# Replication Factor C Subunit 3 and a Helical Minibinder: Side Chains at the Interface

The target is replication factor C subunit 3 from Neoptera, possibly a single domain of the protein.

Target sequence: MRYPFTPDQPLPEQDWLKYLQGTANIIVKEQSPQTLLQVRERLYELLTRGCPPGHIFKHLTVELVRNCCDVQLKMDVVGWAAMFDHRMQQGSKAIIHLEAFVARFMCIYKKFMEDNLVGMEDMTDMF

Starting binder sequence: MSKKDKKISKEELDALLAKMPNYSNSVKLRALLYLMEIYGDPKKIKKLDKALDEASKVKNLSEEKREKLDKKMQKVIDEIKKEQ

Structure prediction before any mutation:
């Protein structure tokens, strides 16, 4: 009986999807320890509000991959997401696996950008 | 007439599976599910969800039953590959 405090409270289900889109944008913009801490706080907020961890993994992965144009990078991200999600389903704390996935993504995304910026910039007027 | 809203290329599917040669079929199915979510293929999403749900409900199996389950999962993986 939730009568006195929340009788007809609206529950906009799209808010957590937009929150995850925003979280993915934060991750893609900067791969730093400070950003990882901020992202952990955002993911923990979703978990404490009852968002299913599998839904967080799935939608976060979708949004991150939309920022990856390279096929090999996409498939690395998808593979790591599946591995960490699988481990999470085996009964561990969800935040640990989500944070591990984000940290892994930050590493491979940052390395890809460093490697491709050098390679792509060198293609201009190269023999 | 457009028959597909989104489609994954065979090269993309092969690239994913090539990165997972030593992973369990459960992990491979989950990776394929994510890929189909990204490309928005609801028929394959349902097929993969069902296979993963069935696999998750089977606990404390004999080795023989685990092998049969693994082969069933491999068959779903092969069907997804063939449909591309």
């Amino acid at each position: 009986m939730r009568y006195p405090f929340t009788p007809d409270q609206p529950l906009p289900e799209q808010d957590w999807l937009k929150y995850l889109q925003g979280t993915a944008n934060i991750i893609v913009k900067e791969q730093s320890p400070q950003t990882l801490l901020q992202v952990r706080e955002r993911l923990y907020e979703l978990l404490t509000r009852g968002c299913p961890p599998g839904h967080i993994f799935k939608h976060l992965t979708v949004e991150l991959v939309r920022n990856c144009c390279d096929v090999q990078l996409k498939m690395d991200v998808v593979g790591w997401a599946a591995m960490f999600d699988h481990r999470m389903q085996q009964g561990s704390k969800a935040i640990i696996h989500l944070e591990a996935f984000v940290a892994r993504f930050m590493c491979i995304y940052k390395k890809f950008m460093e490697d491709n910026l050098v390679g792509m910039e060198d293609m201009t007027d190269m023999f | 007439m457009s028959k597909k809203d989104k489609k994954i290329s065979k090269e993309e599917l092969d690239a994913l599976l090539a990165k997972m040669p030593n992973y369990s079929n459960s992990v491979k199915l989950r990776a394929l599910l994510y890929l189909m979510e990204i490309y928005g293929d609801p028929k394959k999403i349902k097929k993969l969800d069902k296979a993963l749900d069935e696999a998750s409900k089977v606990k404390n199996l004999s080795e023989e039953k685990r092998e049969k389950l693994d082969k069933k999962m491999q068959k779903v993986i092969d069907e997804i590959k063939k449909e591309q």

The structures described here, and the direction of every change in binding, are computed predictions that no measurement has confirmed.

## Helix 2 of the binder

Introducing R30T into the binder is predicted to decrease its affinity for the target by a large margin. In the parent sequence, Arg30 sits on helix 2, where it contacts Ala82, Asp85 and His86 of the target and forms a salt bridge with Asp85. With Thr30 the model settles on no reliable placement, so no new contacts can be read. Thr is much smaller than Arg, and the lost bulk is a plausible reason. The parent sequence is unchanged.

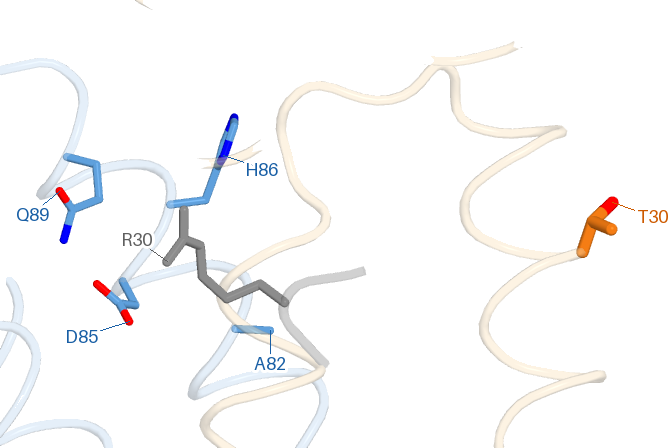
Close-up of R30T laid onto the earlier design's pose, with the old side chain gray, the new one orange, and target residues Ala82, Asp85, His86 and Gln89 blue. In every panel, a dashed line is a polar contact in that particular model; only those that persist from model to model count as bonds in the text.

The comment attached to R30I+E37F is that, as modelled, the pair seems not to matter for binding. Ile30 gives up the salt bridge with the target's Asp85 but still touches Ala82, Asp85 and His86. Glu37, also on helix 2, contacts the target's Lys58 and pairs with its charge; Phe37 loses that pairing and reaches His59 and Val62 as well as Lys58. The retained and added contacts may offset the lost charge pairs, though the two substitutions cannot be judged separately here. The parent sequence stays in place.

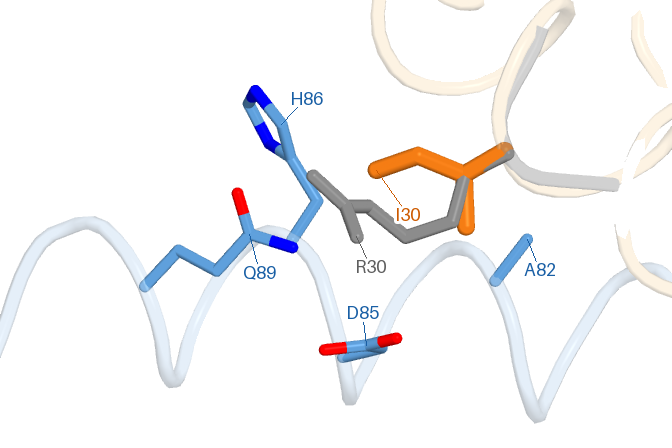
Close-up of R30I, with target residues Ala82, Asp85, His86 and Gln89.

Per the model, R30A probably impairs recognition of the target, and severely. The contacts of Arg30 with Ala82, Asp85 and His86 have no dependable replacement, because the position of the mutant on the target is itself uncertain. Ala carries neither the charge nor the length of Arg. Since Ile30 is tolerated alongside Phe37, the missing size may matter more than the missing charge. Arg30 remains in the parent sequence.

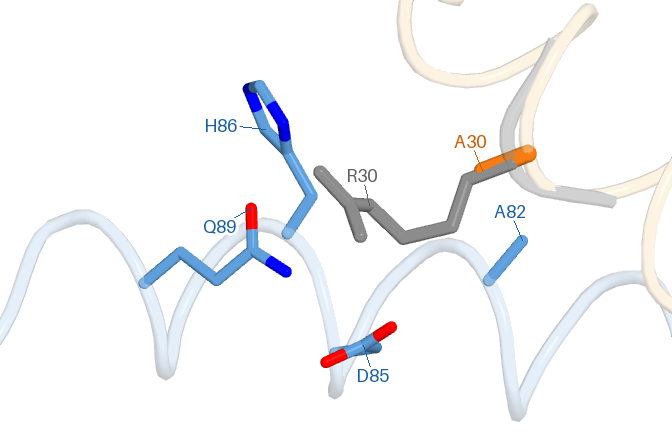
Close-up of R30A, with target residues Ala82, Asp85, His86 and Gln89.

The binder is altered by Y34R+I38S, and its grip on the target is thereby loosened, according to the prediction. Both positions lie on helix 2. Tyr34 contacts Phe57, Lys58, Thr61, Ala81 and Asp85 of the target and hydrogen-bonds to Asp85. Arg34 keeps Lys58 and Thr61 and forms a salt bridge with Asp85, but loses Phe57 and Ala81. Ile38 touches Val62 and Val65; Ser38 retains only Val65. Elsewhere, the binder's Leu35 gains contact with Val78, and its Tyr39 gains a hydrogen bond to Lys74. The likely cost is nonpolar contact, but the share of each substitution is unknown. Neither is carried forward.

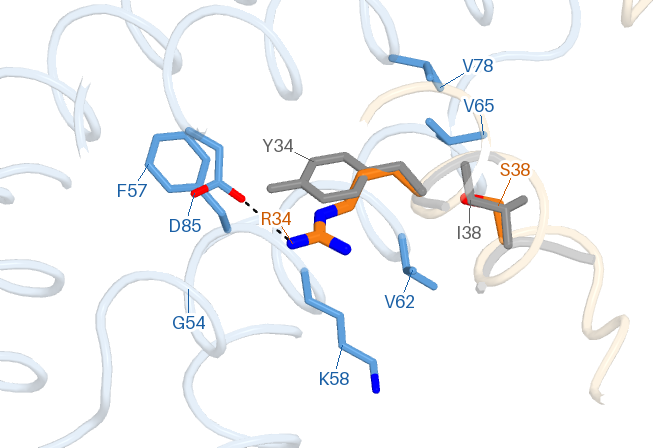
Close-up of Y34R+I38S, with target residues Gly54, Phe57, Lys58, Val62, Val65, Val78 and Asp85.

## Helix 1 of the binder

Binding strength for the L16Y variant is predicted to be far lower than for the parent sequence. Leu16, on helix 1, rests against Met75 and Val78 of the target. Tyr16 keeps Met75 and adds hydrogen bonds to the backbone of Met75 and Gly79, but no longer touches Val78. Its neighbors suffer too: Glu12 loses Val71, and Lys19 loses its packing against Met75 and Asp76. Tyr is larger and more polar than Leu, so a disturbed fit is a reasonable inference. Leu16 stays.

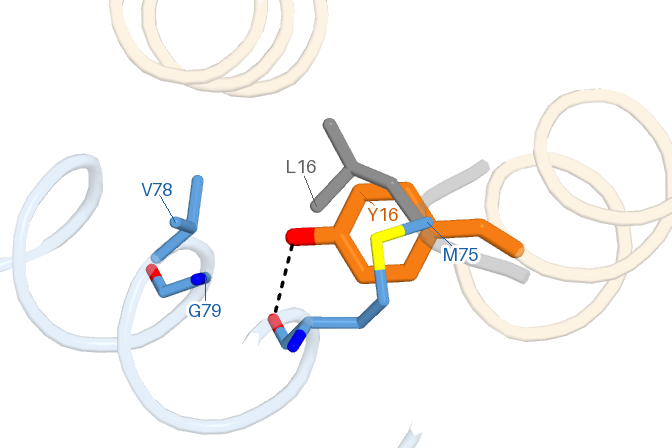
Close-up of L16Y, with target residues Met75, Val78 and Gly79.

K19E is, by prediction, a loss for binding. Lys19 lies on helix 1, where it contacts Gln72, Met75 and Asp76 of the target, with a hydrogen bond to Gln72 and a salt bridge to Asp76. Glu19 keeps the hydrogen bond but sets a negative charge close to that of Asp76. Repulsion in place of attraction is the probable reason. The parent sequence keeps Lys19.

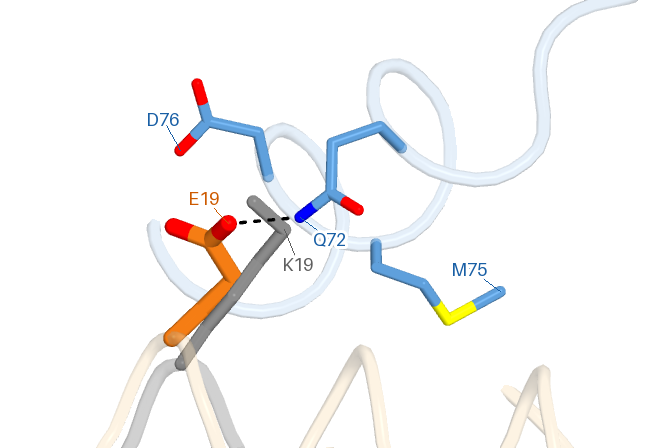
Close-up of K19E, with target residues Gln72, Met75 and Asp76.

Introducing K19A into the binder is likewise expected to decrease its affinity for the target. Ala19 comes only marginally near Asp76; the hydrogen bond to Gln72, the salt bridge and the contact with Met75 all disappear. A short, uncharged side chain cannot replace the reach and positive charge of Lys, which probably accounts for the loss. Lys19 is retained.

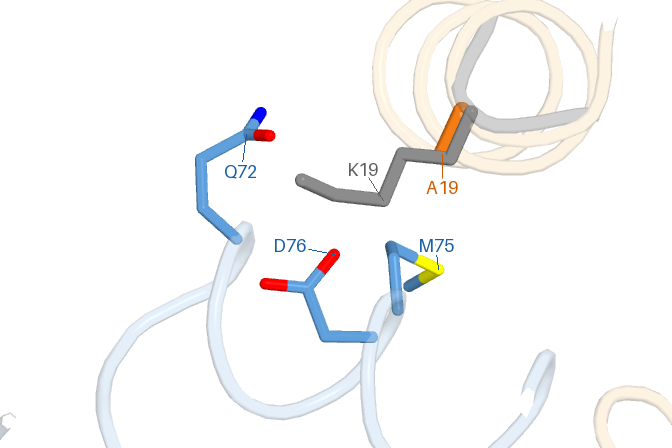
Close-up of K19A, with target residues Gln72, Met75 and Asp76.

The comment attached to L16M+R30E is that the pair seems, in the prediction, to hurt binding greatly. The substitutions fall on different helices: Leu16 against Met75 and Val78 of the target, Arg30 against Ala82, Asp85 and His86. No trustworthy arrangement of the mutant emerges, so the new contacts are unknown. Glu30 would face Asp85 with a like charge, a possible cause, but nothing here separates its effect from that of Met16. The parent sequence is unchanged.

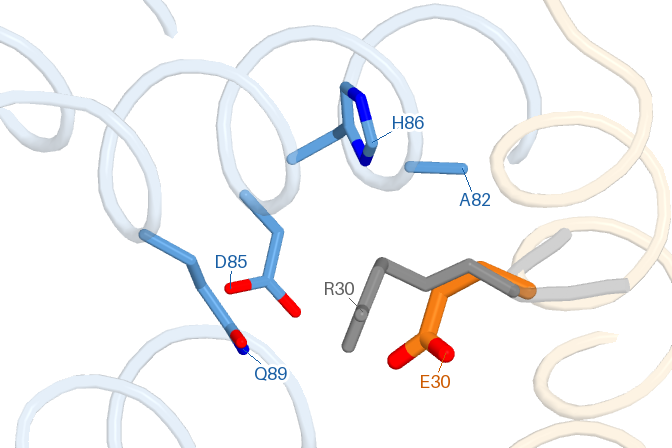
Close-up of R30E from the mutant L16M+R30E, with target residues Ala82, Asp85, His86 and Gln89.

## Helix 2 between Lys58 and Asp85 of the target

Per the model, A31L+E37R probably impairs recognition of the target, again by a large margin. On helix 2, Ala31 only grazes Val78 and Ala82 of the target, while Glu37 contacts Lys58 and forms a salt bridge with it. The mutant has no reliably predicted placement. Arg37 would bring a second positive charge toward Lys58, which may contribute, although the bulkier Leu31 could equally be responsible. Neither substitution is kept.

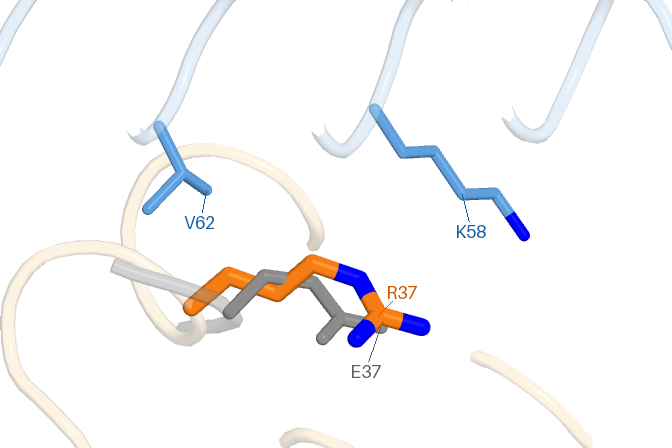
Close-up of E37R from the mutant A31L+E37R, with target residues Lys58 and Val62.

The binder is altered by Y34H, and its grip on the target is thereby tightened, in the model's estimate. His34 gives up Tyr34's contacts with Lys58 and Thr61 of the target, keeps Phe57 and Ala81, adds Ala82, and still hydrogen-bonds to Asp85. Around it, the binder's Arg30 gains Gln89 and Leu35 gains Val78. His is a smaller aromatic residue that can still hydrogen-bond, which may suit this site better than Tyr. Y34H enters the parent sequence, against which the next mutant is compared.

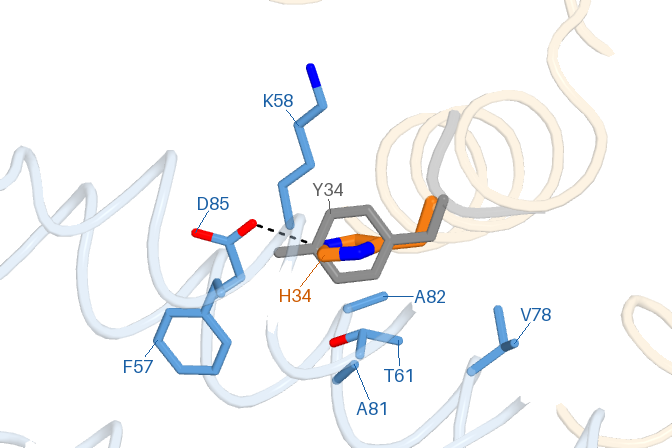
Close-up of Y34H, with target residues Phe57, Lys58, Thr61, Val78, Ala81, Ala82 and Asp85.

## The N-terminal loop

Binding strength for the K4N+I8L variant is predicted to be higher than for the parent sequence. Both residues belong to the loop ahead of helix 1, and neither has a lasting contact with the target before or after the change. The contacts therefore do not explain the improvement, and it cannot be assigned to Asn4 or Leu8 individually. Both substitutions join Y34H in the parent sequence.

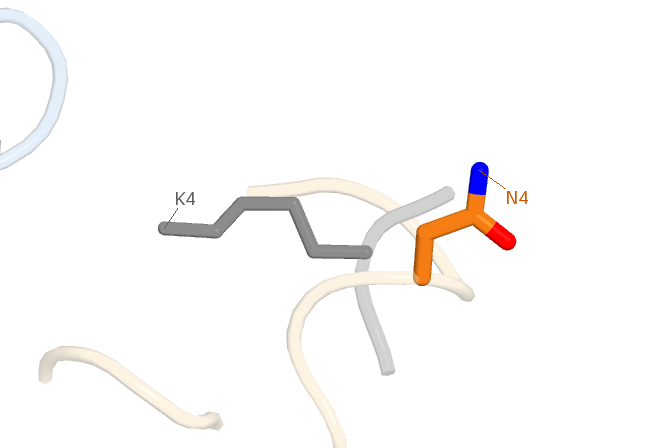
Close-up of K4N from the mutant K4N+I8L, with no target residue close enough to be drawn.

## Helix 1 and helix 2 against the target

A31G is predicted to be binding-neutral. Gly31, like Ala31, is only just within reach of Val78 and Ala82 of the target. The surroundings shift: the binder's Ala15 gains Met75 and its Met20 gains Gly79, whereas Arg30 loses its salt bridge with Asp85 and its contact with His86, and His34 loses Ala82. Ala and Gly are both very small, consistent with the modest importance of this side chain. Ala31 stays.

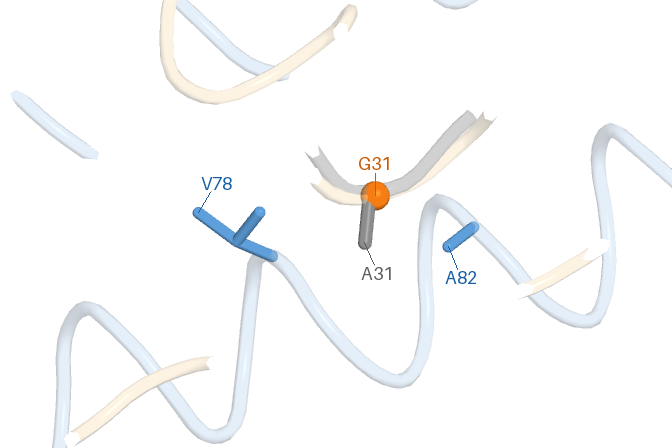
Close-up of A31G, with target residues Val78 and Ala82.

Introducing L16A+L35E into the binder is predicted to decrease its affinity for the target dramatically. Leu16 on helix 1 contacts Met75 and Val78 of the target, and Leu35 on helix 2 also meets Met75. With both replaced, the model offers no dependable view of the interface. Ala is smaller and Glu is charged, so the pair probably weakens a nonpolar contact area, but the two effects remain entangled. Both Leu residues are retained.

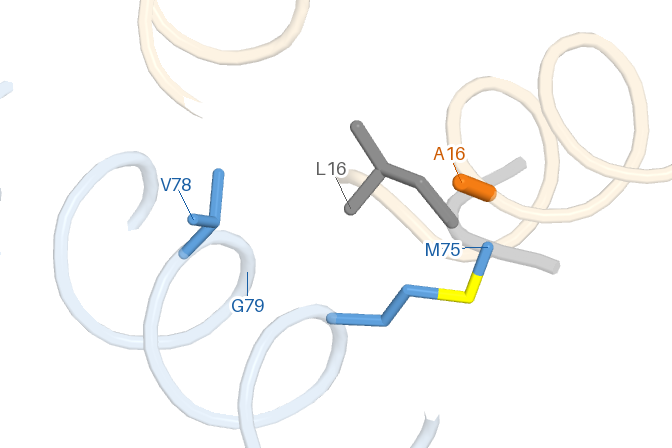
Close-up of L16A from the mutant L16A+L35E, with target residues Met75, Val78 and Gly79.

The comment attached to E37F, now tested alone, is that it seems not to matter for binding, as far as the model can tell. Glu37 contacts only Lys58 of the target in the current parent sequence; Phe37 touches Lys58, His59 and Val62. The binder's His34 also gains Lys58, while Arg30 loses its salt bridge with Asp85. The wider contact of the aromatic side chain may be offset by that loss. The parent sequence keeps Glu37.

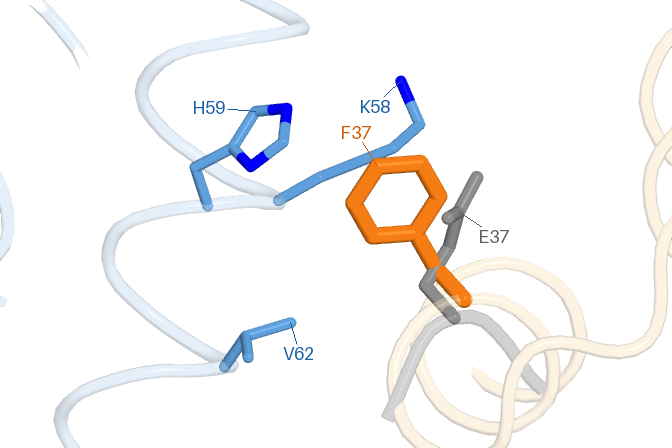
Close-up of E37F, with target residues Lys58, His59 and Val62.

Per the model, K3S+M36F probably leaves recognition of the target intact. Residue 3 is in the N-terminal loop and residue 36 on helix 2, and neither has a steady contact with the target in either version. Their distance from the interface fits the absence of an effect. Neither substitution is adopted.

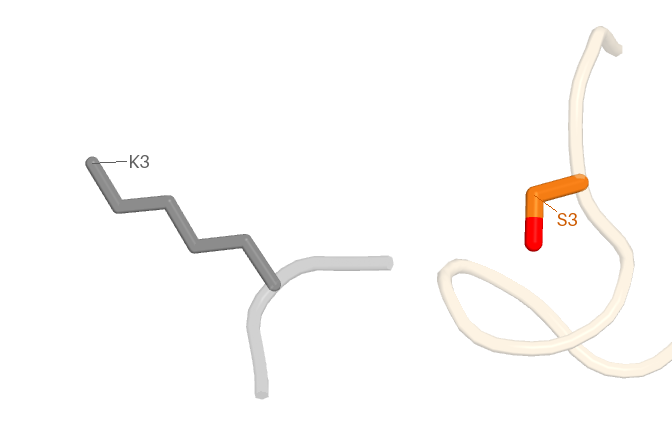
Close-up of K3S from the mutant K3S+M36F, with the old binder laid onto the new pose and no target residue close enough to be drawn.

The binder is altered by A15I+M73N, and its grip on the target is kept as it was, by prediction. Ala15, on helix 1, lies at the margin of Val71, Gln72 and Met75 of the target; Ile15 makes fuller contact with Val71 and Met75. Residue 73, on helix 4, stays clear of the target whether it is Met or Asn. The extra nonpolar contact brings no predicted gain for the pair, and the contacts do not show why. The parent sequence remains.

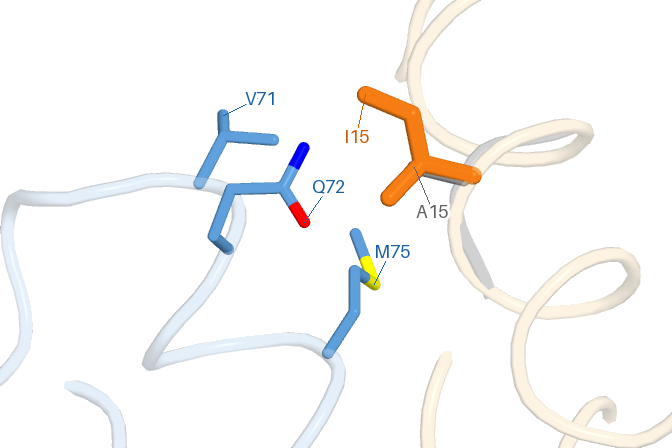
Close-up of A15I from the mutant A15I+M73N, with target residues Val71, Gln72 and Met75.

Binding strength for the K6E+E37F variant is predicted to be level with that of the parent sequence. Residue 6, in the N-terminal loop, has no steady target contact as Lys or as Glu. Phe37 again reaches Lys58, His59 and Val62 of the target, and the binder's His34 again gains Lys58. This agrees with the neutral prediction for E37F alone: touching more residues at this position does not by itself imply tighter binding. Neither substitution is carried forward.

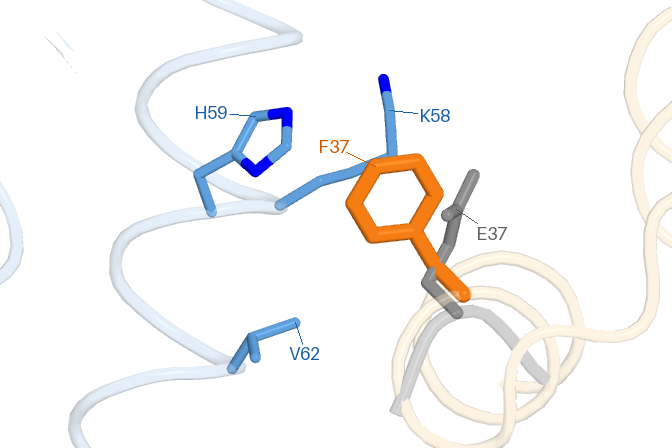
Close-up of E37F from the mutant K6E+E37F, with target residues Lys58, His59 and Val62.

K3S is binding-neutral in the prediction. Ser3, like Lys3, makes no steady contact with the target, which plausibly explains why the exchange passes without effect. Lys3 is kept.

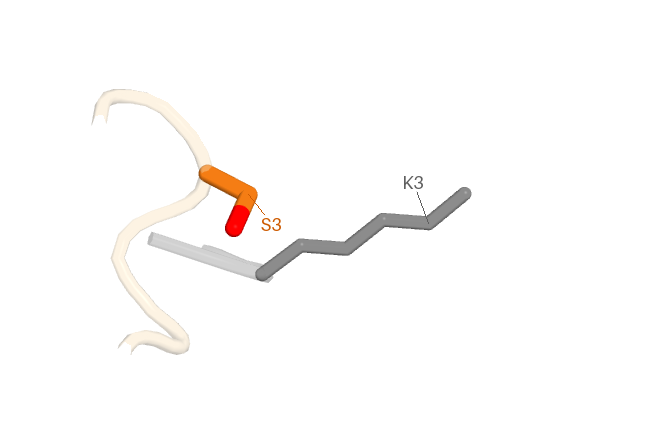
Close-up of K3S, with no target residue close enough to be drawn.

The best design overall is therefore the parent sequence carrying Y34H+K4N+I8L, predicted to bind better than the starting binder.

Final binder sequence: MSKNDKKLSKEELDALLAKMPNYSNSVKLRALLHLMEIYGDPKKIKKLDKALDEASKVKNLSEEKREKLDKKMQKVIDEIKKEQ

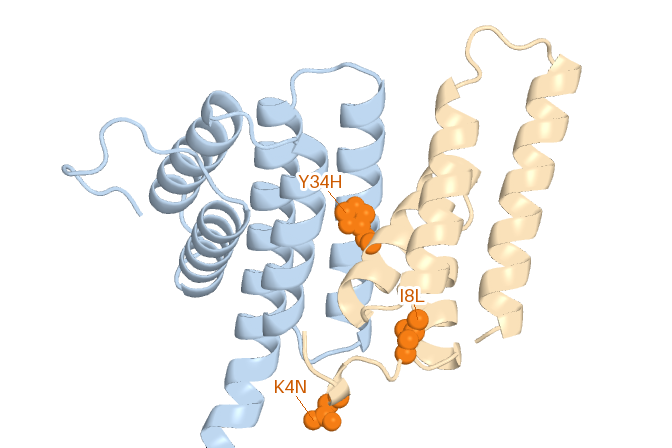
The whole final complex, with the target pale blue, the binder pale orange, and the side chains that differ from the start shown as orange spheres.

## What this target wants from a binder

The predictions favor two binder helices that combine nonpolar contact with well-placed charge. On helix 1, they favor Leu16 against Met75 and Val78 of the target: Tyr is predicted to be much worse, and Met and Ala appear only in pairs that fail badly. Lys19 suits Gln72 and Asp76, and both its removal and its reversal to Glu are predicted to weaken binding.

On helix 2, position 30 favors a side chain with reach. Arg serves, Ile is tolerated alongside Phe37, and the small Thr and Ala are strongly disfavored; Glu near Asp85 is suspect, though tested only with L16M. Position 34 favors His, which combines nonpolar contact with a hydrogen bond to Asp85. Leu35 and Ile38 meet nonpolar target residues, and polar replacements there occur only within losing pairs. Position 37 accepts Glu or Phe, while Arg beside Lys58 is a doubtful choice. Position 31 accepts Ala or Gly; Leu is unproven, having been tried only with E37R.

Glu12, Tyr23 and Val27 also touch the target, but no substitution tests them. Away from the interface, most changes are predicted to be neutral. K4N+I8L is the exception, a reminder that contacts alone do not account for every predicted gain.